# Designing a minibinder against a bacterial polyisoprenoid-binding protein

The target was a bacterial polyisoprenoid-binding protein.

Target sequence: MTDSRTATTTWNIDPAHSAIEFAVKHMMFTTAKGRFQDFSGAITLDEGNLANSTVDVTIKPASIDTQSDDRDSHLRSADFFDAENFPEATFHATSVESAGGDDLRITGDLTIKGVTQPVVLDAAFQGRGANPWGQEVIGYEAKTSFSRKAFGLAWNQALESGGVLVSDEVKLNLEIQAGLAG

Starting binder sequence: QNEKEVEKFREVAEEILEIFRKLKESGKYSVLRYMVPDFREVAREIAEEVGSPELFEEQMEKVAEILQ

Modelled complex:
Amino acid sequence: MTDSRTATTTWNIDPAHSAIEFAVKHMMFTTAKGRFQDFSGAITLDEGNLANSTVDVTIKPASIDTQSDDRDSHLRSADFFDAENFPEATFHATSVESAGGDDLRITGDLTIKGVTQPVVLDAAFQGRGANPWGQEVIGYEAKTSFSRKAFGLAWNQALESGGVLVSDEVKLNLEIQAGLAG
Amino acid sequence: QNEKEVEKFREVAEEILEIFRKLKESGKYSVLRYMVPDFREVAREIAEEVGSPELFEEQMEKVAEILQ
């Protein structure tokens, strides 16, 4: 029997128990929040050497939910995400490092609307255990921010010049539960 | 203090109202349908914070003029 502590394990993100949420300043005075309801991904974890670990996430921008059908339809349109022509946003980790304790720094390539930009996720391990069906699960939370205009998420440039409707900075908050794959 | 906040809000509001005019002129009614209520809530909150119900009514009158 090989020593299982040296093996790489693969964990599939469970979208039913995970959340990808965002926040922006809206009309200069309030915060608007939303989430993406359709995403998938996998974590390949090398606990003996985190640098060998990988993270790949796919998000479908058409699943955006700001609890307003009109806003969501507008955000899916060619004015913003253009979800018909760009049906997926992706994240691929290029570096996973310990940041002390349960904290991790994950650098990776975020691609939205065909534009790739590096982002840094400030992540934290939240726990490990079994779900009610006996499957082993792990939990992480992560935070980052990015410029939406750097990805071309800037409908009608003349209307957006002052940032009065929606801030350029997008704050992203992730709660991830992933189950051990075979 | 409140006077500075009211003046800042009026500046921002005029930019938002100009955007509403452009949206109306371009026929983007579904965008207006979600943005006008968002603006109304912001105007209501600011007017309450500064103690000026007149500020709220002023802004709603301008919205009504745009939408007619």

All structures and outcomes here came from computational predictions of the interface, and none was measured in a lab.

## 1. V31I+M35L

The first variant changed two residues on binder helix 2. In the starting design, which served as the initial baseline, V31 rested against the target's H74, and M35 against the target's W155 and L165.

The variant ranked better and became the baseline. I31 kept its contact with target H74 and also reached W155, while L35 lay against target M27 instead of its former partners. A salt bridge from binder K28 to target D79 disappeared. The two branched side chains may have fitted this largely hydrophobic surface better, though their separate contributions were not tested.

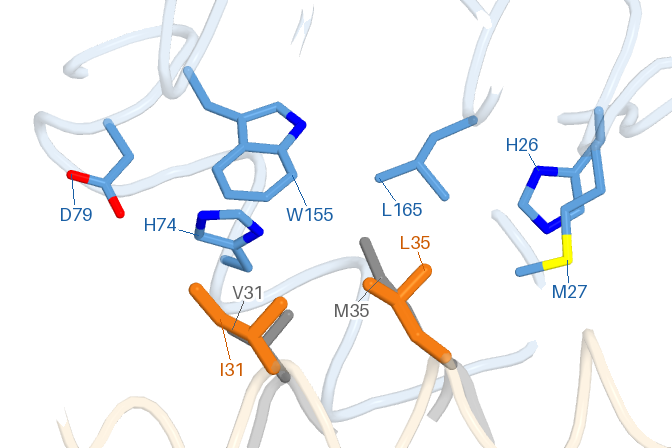
V31I+M35L near target M27, H74, W155 and L165, with old side chains in gray, new ones in orange and target residues in blue. Only one of the repeated predictions is pictured each time, with dashes for its possible hydrogen bonds; the text counts only contacts that most of the models share.

## 2. E15Q+Q59M

E15, on binder helix 1, touched the target's V164, whereas Q59, on helix 3, had no consistent contact with the target.

The ranking was essentially unchanged, and the baseline stayed. Q15 still touched target V164, and M59 remained out of contact. Glutamine has about the reach of glutamate without the charge, which suggested that the charge of E15 contributed little in this arrangement.

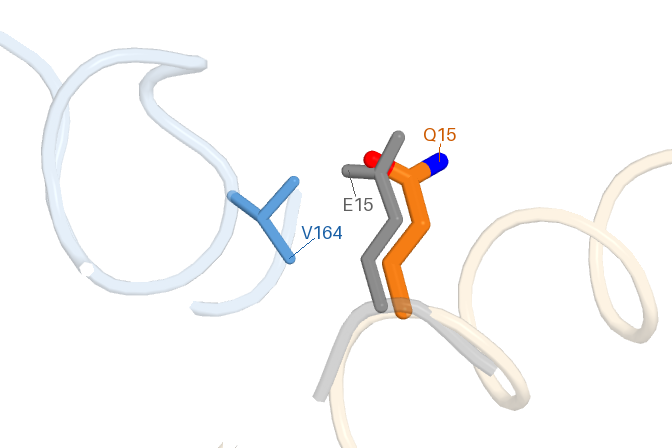
E15Q on the binder, shown with target V164.

## 3. D38N

On binder helix 2, D38 formed a salt bridge with the target's R71 and a hydrogen bond with its H26, while lying against H26 and M27. Asparagine preserved the size of the side chain but removed its charge.

The result was a large predicted loss, and D38 was retained. The binder could no longer be placed reliably on the target, so no new contacts could be read. Because this substitution was made alone, it pointed to the carboxylate itself: an amide cannot form a salt bridge with arginine, and it also offers a different pattern of hydrogen bonds.

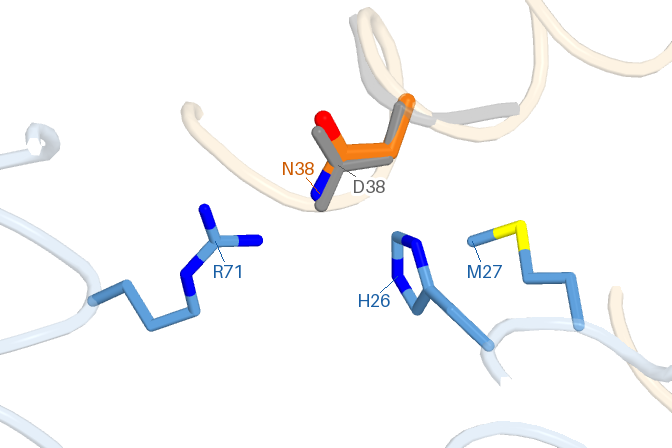
D38N on the binder, shown with target H26, M27 and R71.

## 4. K8H+E15D+P37R

On binder helix 1, K8 only grazed the target's F29, and E15 touched the target's V164. P37, on helix 2, made no lasting contact.

Together the substitutions gave a predicted gain, and all three were carried forward. H8 settled against target F29, and R37 brushed target Q67 and S68. D15 lay against L159 and E160 in a target loop, hydrogen bonding to the backbone of E160 and S161 and to the S161 side chain.

Neighboring contacts shifted too. Binder I19 met target Q157, binder F20 met target M27 and binder L35 met target L165. Meanwhile, binder I16 and I19 left L165, and I16 also left target V164. The shorter aspartate plausibly held its carboxylate where the loop could donate hydrogen bonds to it. However, the contact made by H8 or the removal of a proline from a helix could also have helped.

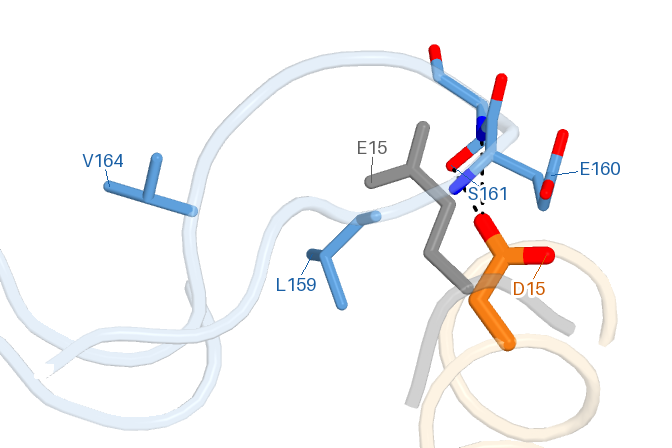
E15D on the binder, shown with target L159, E160, S161 and V164.

## 5. S30G+E45D

Both positions sat on binder helix 2 at the margin of the interface, S30 in faint contact with target D70 and E45 with target T30.

This variant ranked level with the baseline and was not adopted. G30 still skimmed target D70, while the shorter D45 had no persistent partner. Neither original side chain appeared to contribute much.

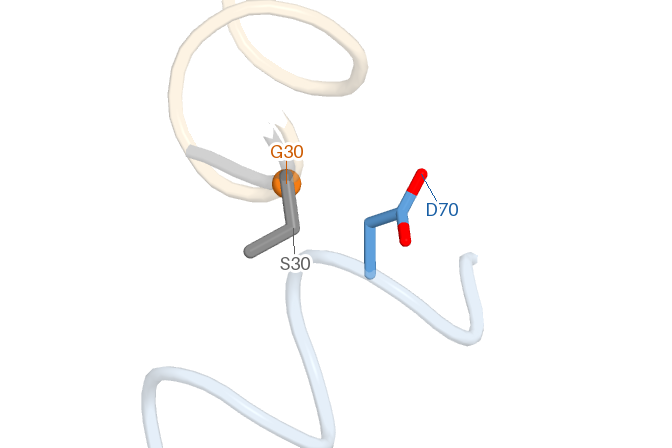
S30G on the binder, shown with target D70.

## 6. Y34M+E45M

Y34, on binder helix 2, nestled against D70, R71 and H74 in a helical part of the target and hydrogen bonded to H74. Binder E45 made only glancing contact with target T30.

The pair ranked far worse and was dropped. M34 still touched target D70 and R71 but lost both the packing and the hydrogen bond with H74. New contacts, from binder M45 to target F29 and a hydrogen bond from binder S30 to target D70, did not compensate. Losing the tyrosine's ring and hydroxyl was the likelier cause, although Y34M was not tested alone.

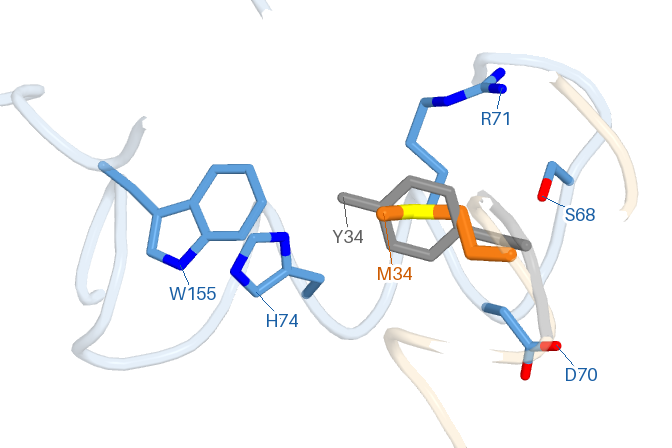
Y34M on the binder, shown with target S68, D70, R71, H74 and W155.

## 7. I31N+D38N

This variant placed two asparagines on binder helix 2. I31 had leaned on the target's H74 and W155, and D38 had engaged the target's H26, M27 and R71.

A large predicted loss followed, leaving the baseline in place. No dependable bound arrangement emerged. D38N had been enough for such a loss in variant 3, so any further cost of a polar residue at position 31 could not be judged.

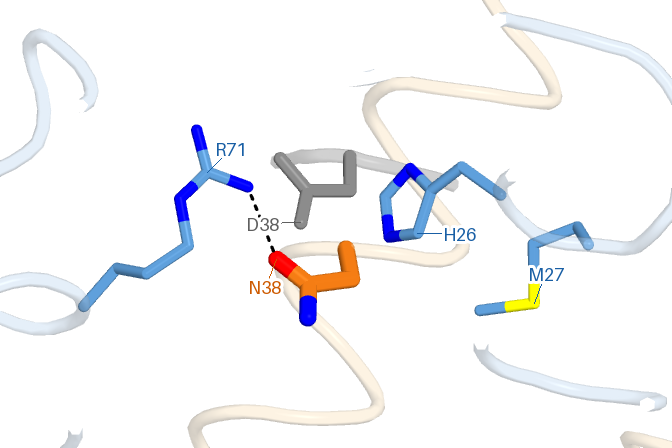
The binder substitution D38N beside target H26, M27 and R71.

## 8. F9Y+E45R

F9, on binder helix 1, lay against the target's F29, and E45, on helix 2, just reached the target's T30.

There was no clear predicted gain or loss, and neither substitution was kept. Y9 maintained the contact with target F29, and R45 hydrogen bonded to that residue's backbone. Binder I16 regained target L165, but binder V42 lost target M27 and binder I46 lost target F29. The added hydrogen bond may have been offset by poorer hydrophobic packing nearby.

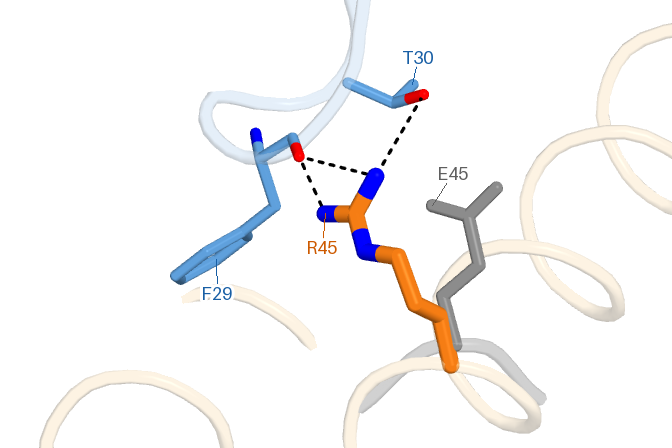
E45R on the binder, shown with target F29 and T30.

## 9. D15H+S30K

Binder D15 held the target loop from L159 to S161 through packing and hydrogen bonds, while binder S30 lightly touched target D70.

The variant ranked worse, so the baseline stood. H15 lost the loop hydrogen bonds and touched target V164, as glutamate and glutamine had done, and K30 only grazed target D70. Much of the rearrangement from variant 4 was reversed. Binder I16 returned to target V164, binder I19 traded target Q157 for L159 and L165, and binder F20 and L35 lost target M27 and L165, respectively. This supported the idea that aspartate's short, charged side chain organized this part of the interface, though a cost from S30K could not be excluded.

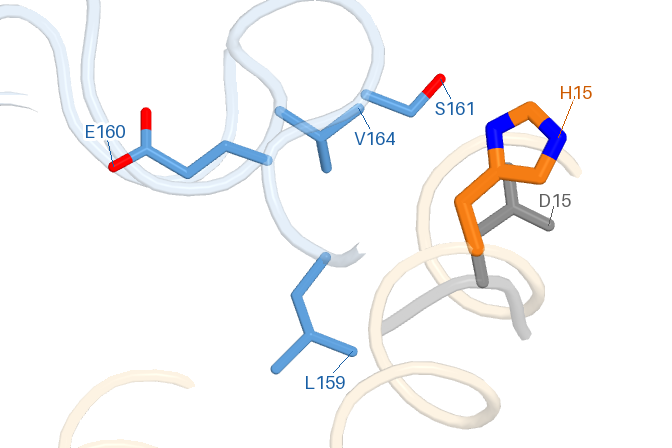
D15H on the binder, shown with target L159, E160, S161 and V164.

## 10. V12A+D15E+Y34E

On binder helix 1, V12 touched the target's M28 and F29, and D15 bonded to the target's E160 and S161. On helix 2, Y34 sat against the target's D70, R71 and H74.

This combination ranked far worse and was set aside. Its position on the target was too uncertain for contacts to explain the result. On chemical grounds, each substitution could have hurt: alanine offered less hydrophobic surface, E15 had earlier lacked the loop hydrogen bonds, and E34 replaced an aromatic ring with a negative charge near target D70.

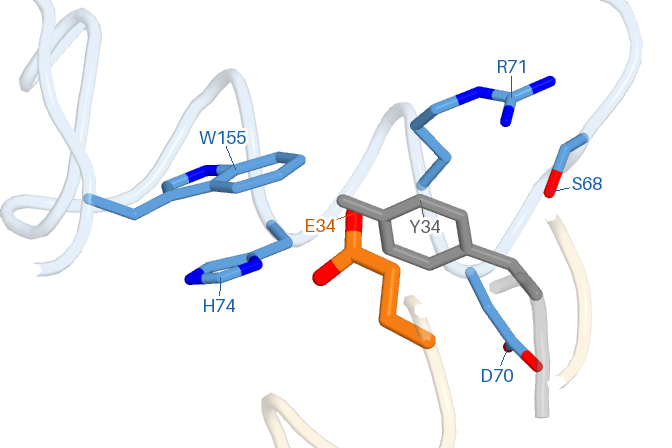
Y34E on the binder, shown with target S68, D70, R71, H74 and W155.

## 11. V12I+Y34I+I46R

Binder V12 and I46 approached the target's F29 from helices 1 and 2, with V12 also touching target M28. Binder Y34 supplied its packing on target D70, R71 and H74 and its hydrogen bond to H74.

The predicted loss was large, and nothing was carried forward. The complex had no trustworthy geometry to inspect. Isoleucine could not have reproduced the tyrosine's hydrogen bond, in keeping with the other replacements of Y34, but extra bulk at position 12 or a charge beside target F29 might also have contributed.

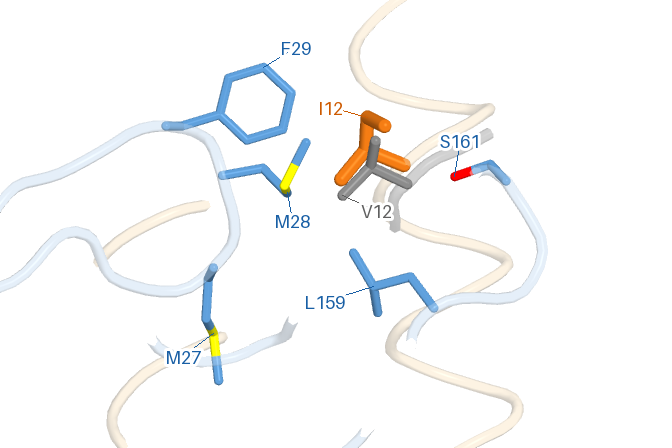
V12I on the binder, shown with target M27, M28, F29, L159 and S161.

## 12. L35I+D38N

On binder helix 2, L35 contacted the target's M27 and L165. One turn along, D38 also touched M27 and made its polar bonds to target H26 and R71.

Against the baseline this ranked far worse, and it was discarded. As with the earlier variants containing D38N, the binder found no well-defined placement. The missing carboxylate was probably sufficient to explain this, leaving the effect of L35I unknown.

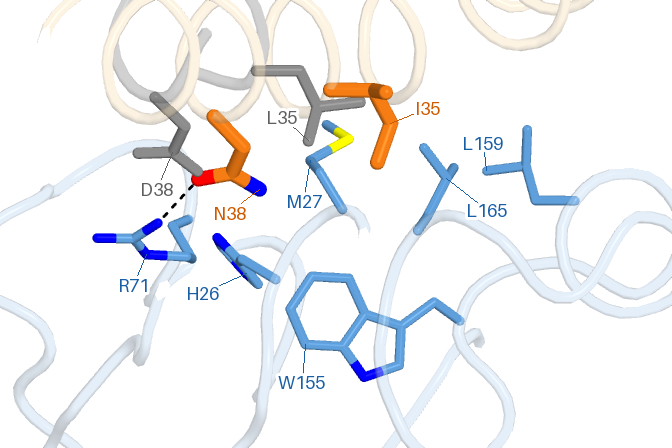
L35I+D38N on the binder, shown with target H26, M27, R71 and L165.

## 13. E18K

E18, on binder helix 1, had no regular partner on the target. The substitution reversed its charge.

This brought a predicted gain, and K18 entered the baseline. The lysine lay against target E160 and formed a salt bridge with it. Since binder D15 was already close to E160, exchanging a nearby acid for a base probably improved the local charge balance as well.

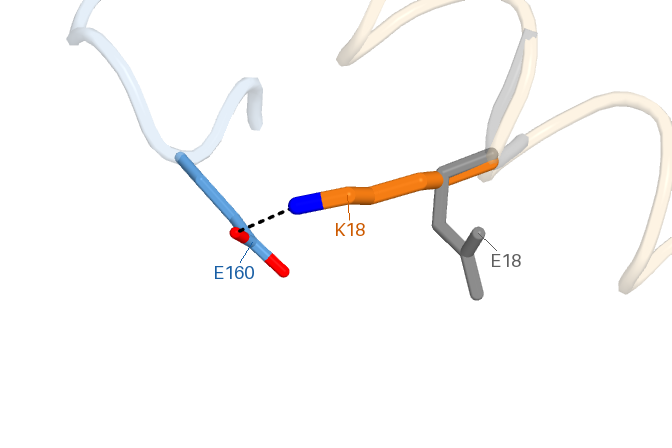
E18K on the binder, shown with target E160.

## 14. L23F+V42L

Both substitutions enlarged a hydrophobic side chain. In the baseline, L23 on binder helix 1 made no sustained target contact, while V42 on helix 2 touched the target's M27, F29 and T30.

The variant ranked better and replaced the baseline. F23 reached target W155 and Q157, and binder K22 gained a hydrogen bond to Q157. L42 kept target M27 and F29 but not T30, and binder I46 lost its contact with F29. The phenyl ring may have filled space that leucine left open, though the gain could not be assigned to either substitution alone.

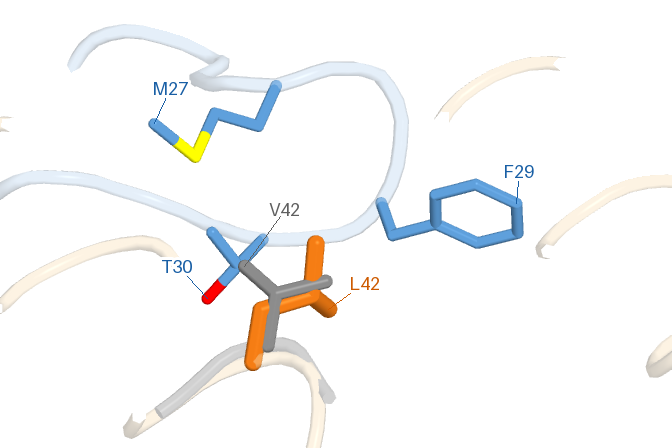
V42L on the binder, shown with target M27, F29 and T30.

## 15. S30G

S30, on binder helix 2, made marginal contact with target D70, and this time it was changed on its own.

The ranking hardly moved, and serine stayed. G30 made similarly faint contact with target D70, which agreed with variant 5 in suggesting that the serine side chain added little.

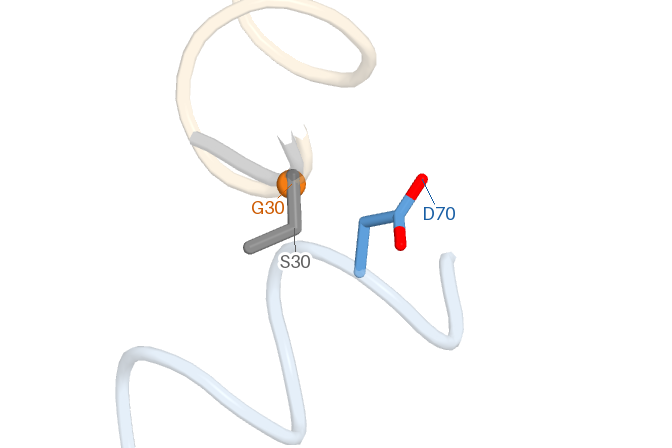
The binder substitution S30G beside target D70.

## The final design and what the predictions favored

The best design overall was variant 14, which carried K8H+E15D+E18K+L23F+V31I+M35L+P37R+V42L. It ranked far better than the starting design, and its interface was predicted with confidence.

Final binder sequence: QNEKEVEHFREVAEDILKIFRKFKESGKYSILRYLVRDFRELAREIAEEVGSPELFEEQMEKVAEILQ

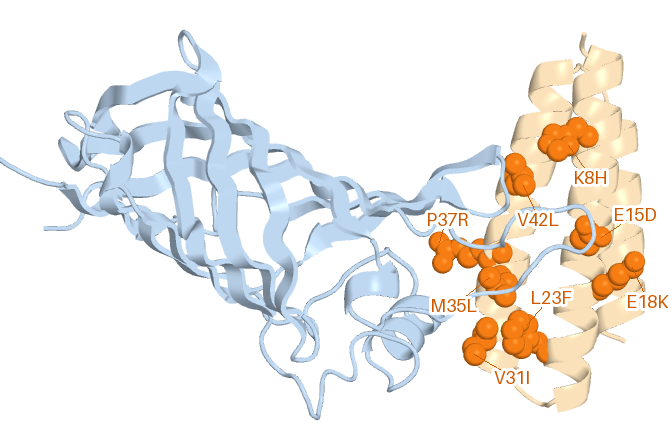
The whole final complex, with the target in pale blue, the binder in pale orange and side chains that differ from the start as orange spheres.

The predictions favored two anchors on binder helix 2: an aspartate at position 38, paired with target R71 and H26, and a tyrosine at position 34, packed and hydrogen bonded against target H74. The evidence for D38 was direct, whereas Y34 was only replaced alongside other substitutions. Next to them, binder R33 formed a salt bridge with target D70, and binder R37 bonded to the backbone of target Q67.

Around these anchors, the favored side chains were hydrophobic or aromatic. Binder I16, F20, L35, F39 and L42 covered target M27, while binder H8, F9, V12 and L42 surrounded target F29. Binder F23 met target W155, and binder I31 met target H74. Facing the target loop at E160 and S161, the preferred combination was a short acid at position 15 and a lysine at position 18.

The predictions argued against neutralizing D38 and, less directly, against removing the ring and hydroxyl of Y34 or putting a larger residue in place of D15. The substitutions tried at the peripheral positions 30 and 45 showed no predicted benefit.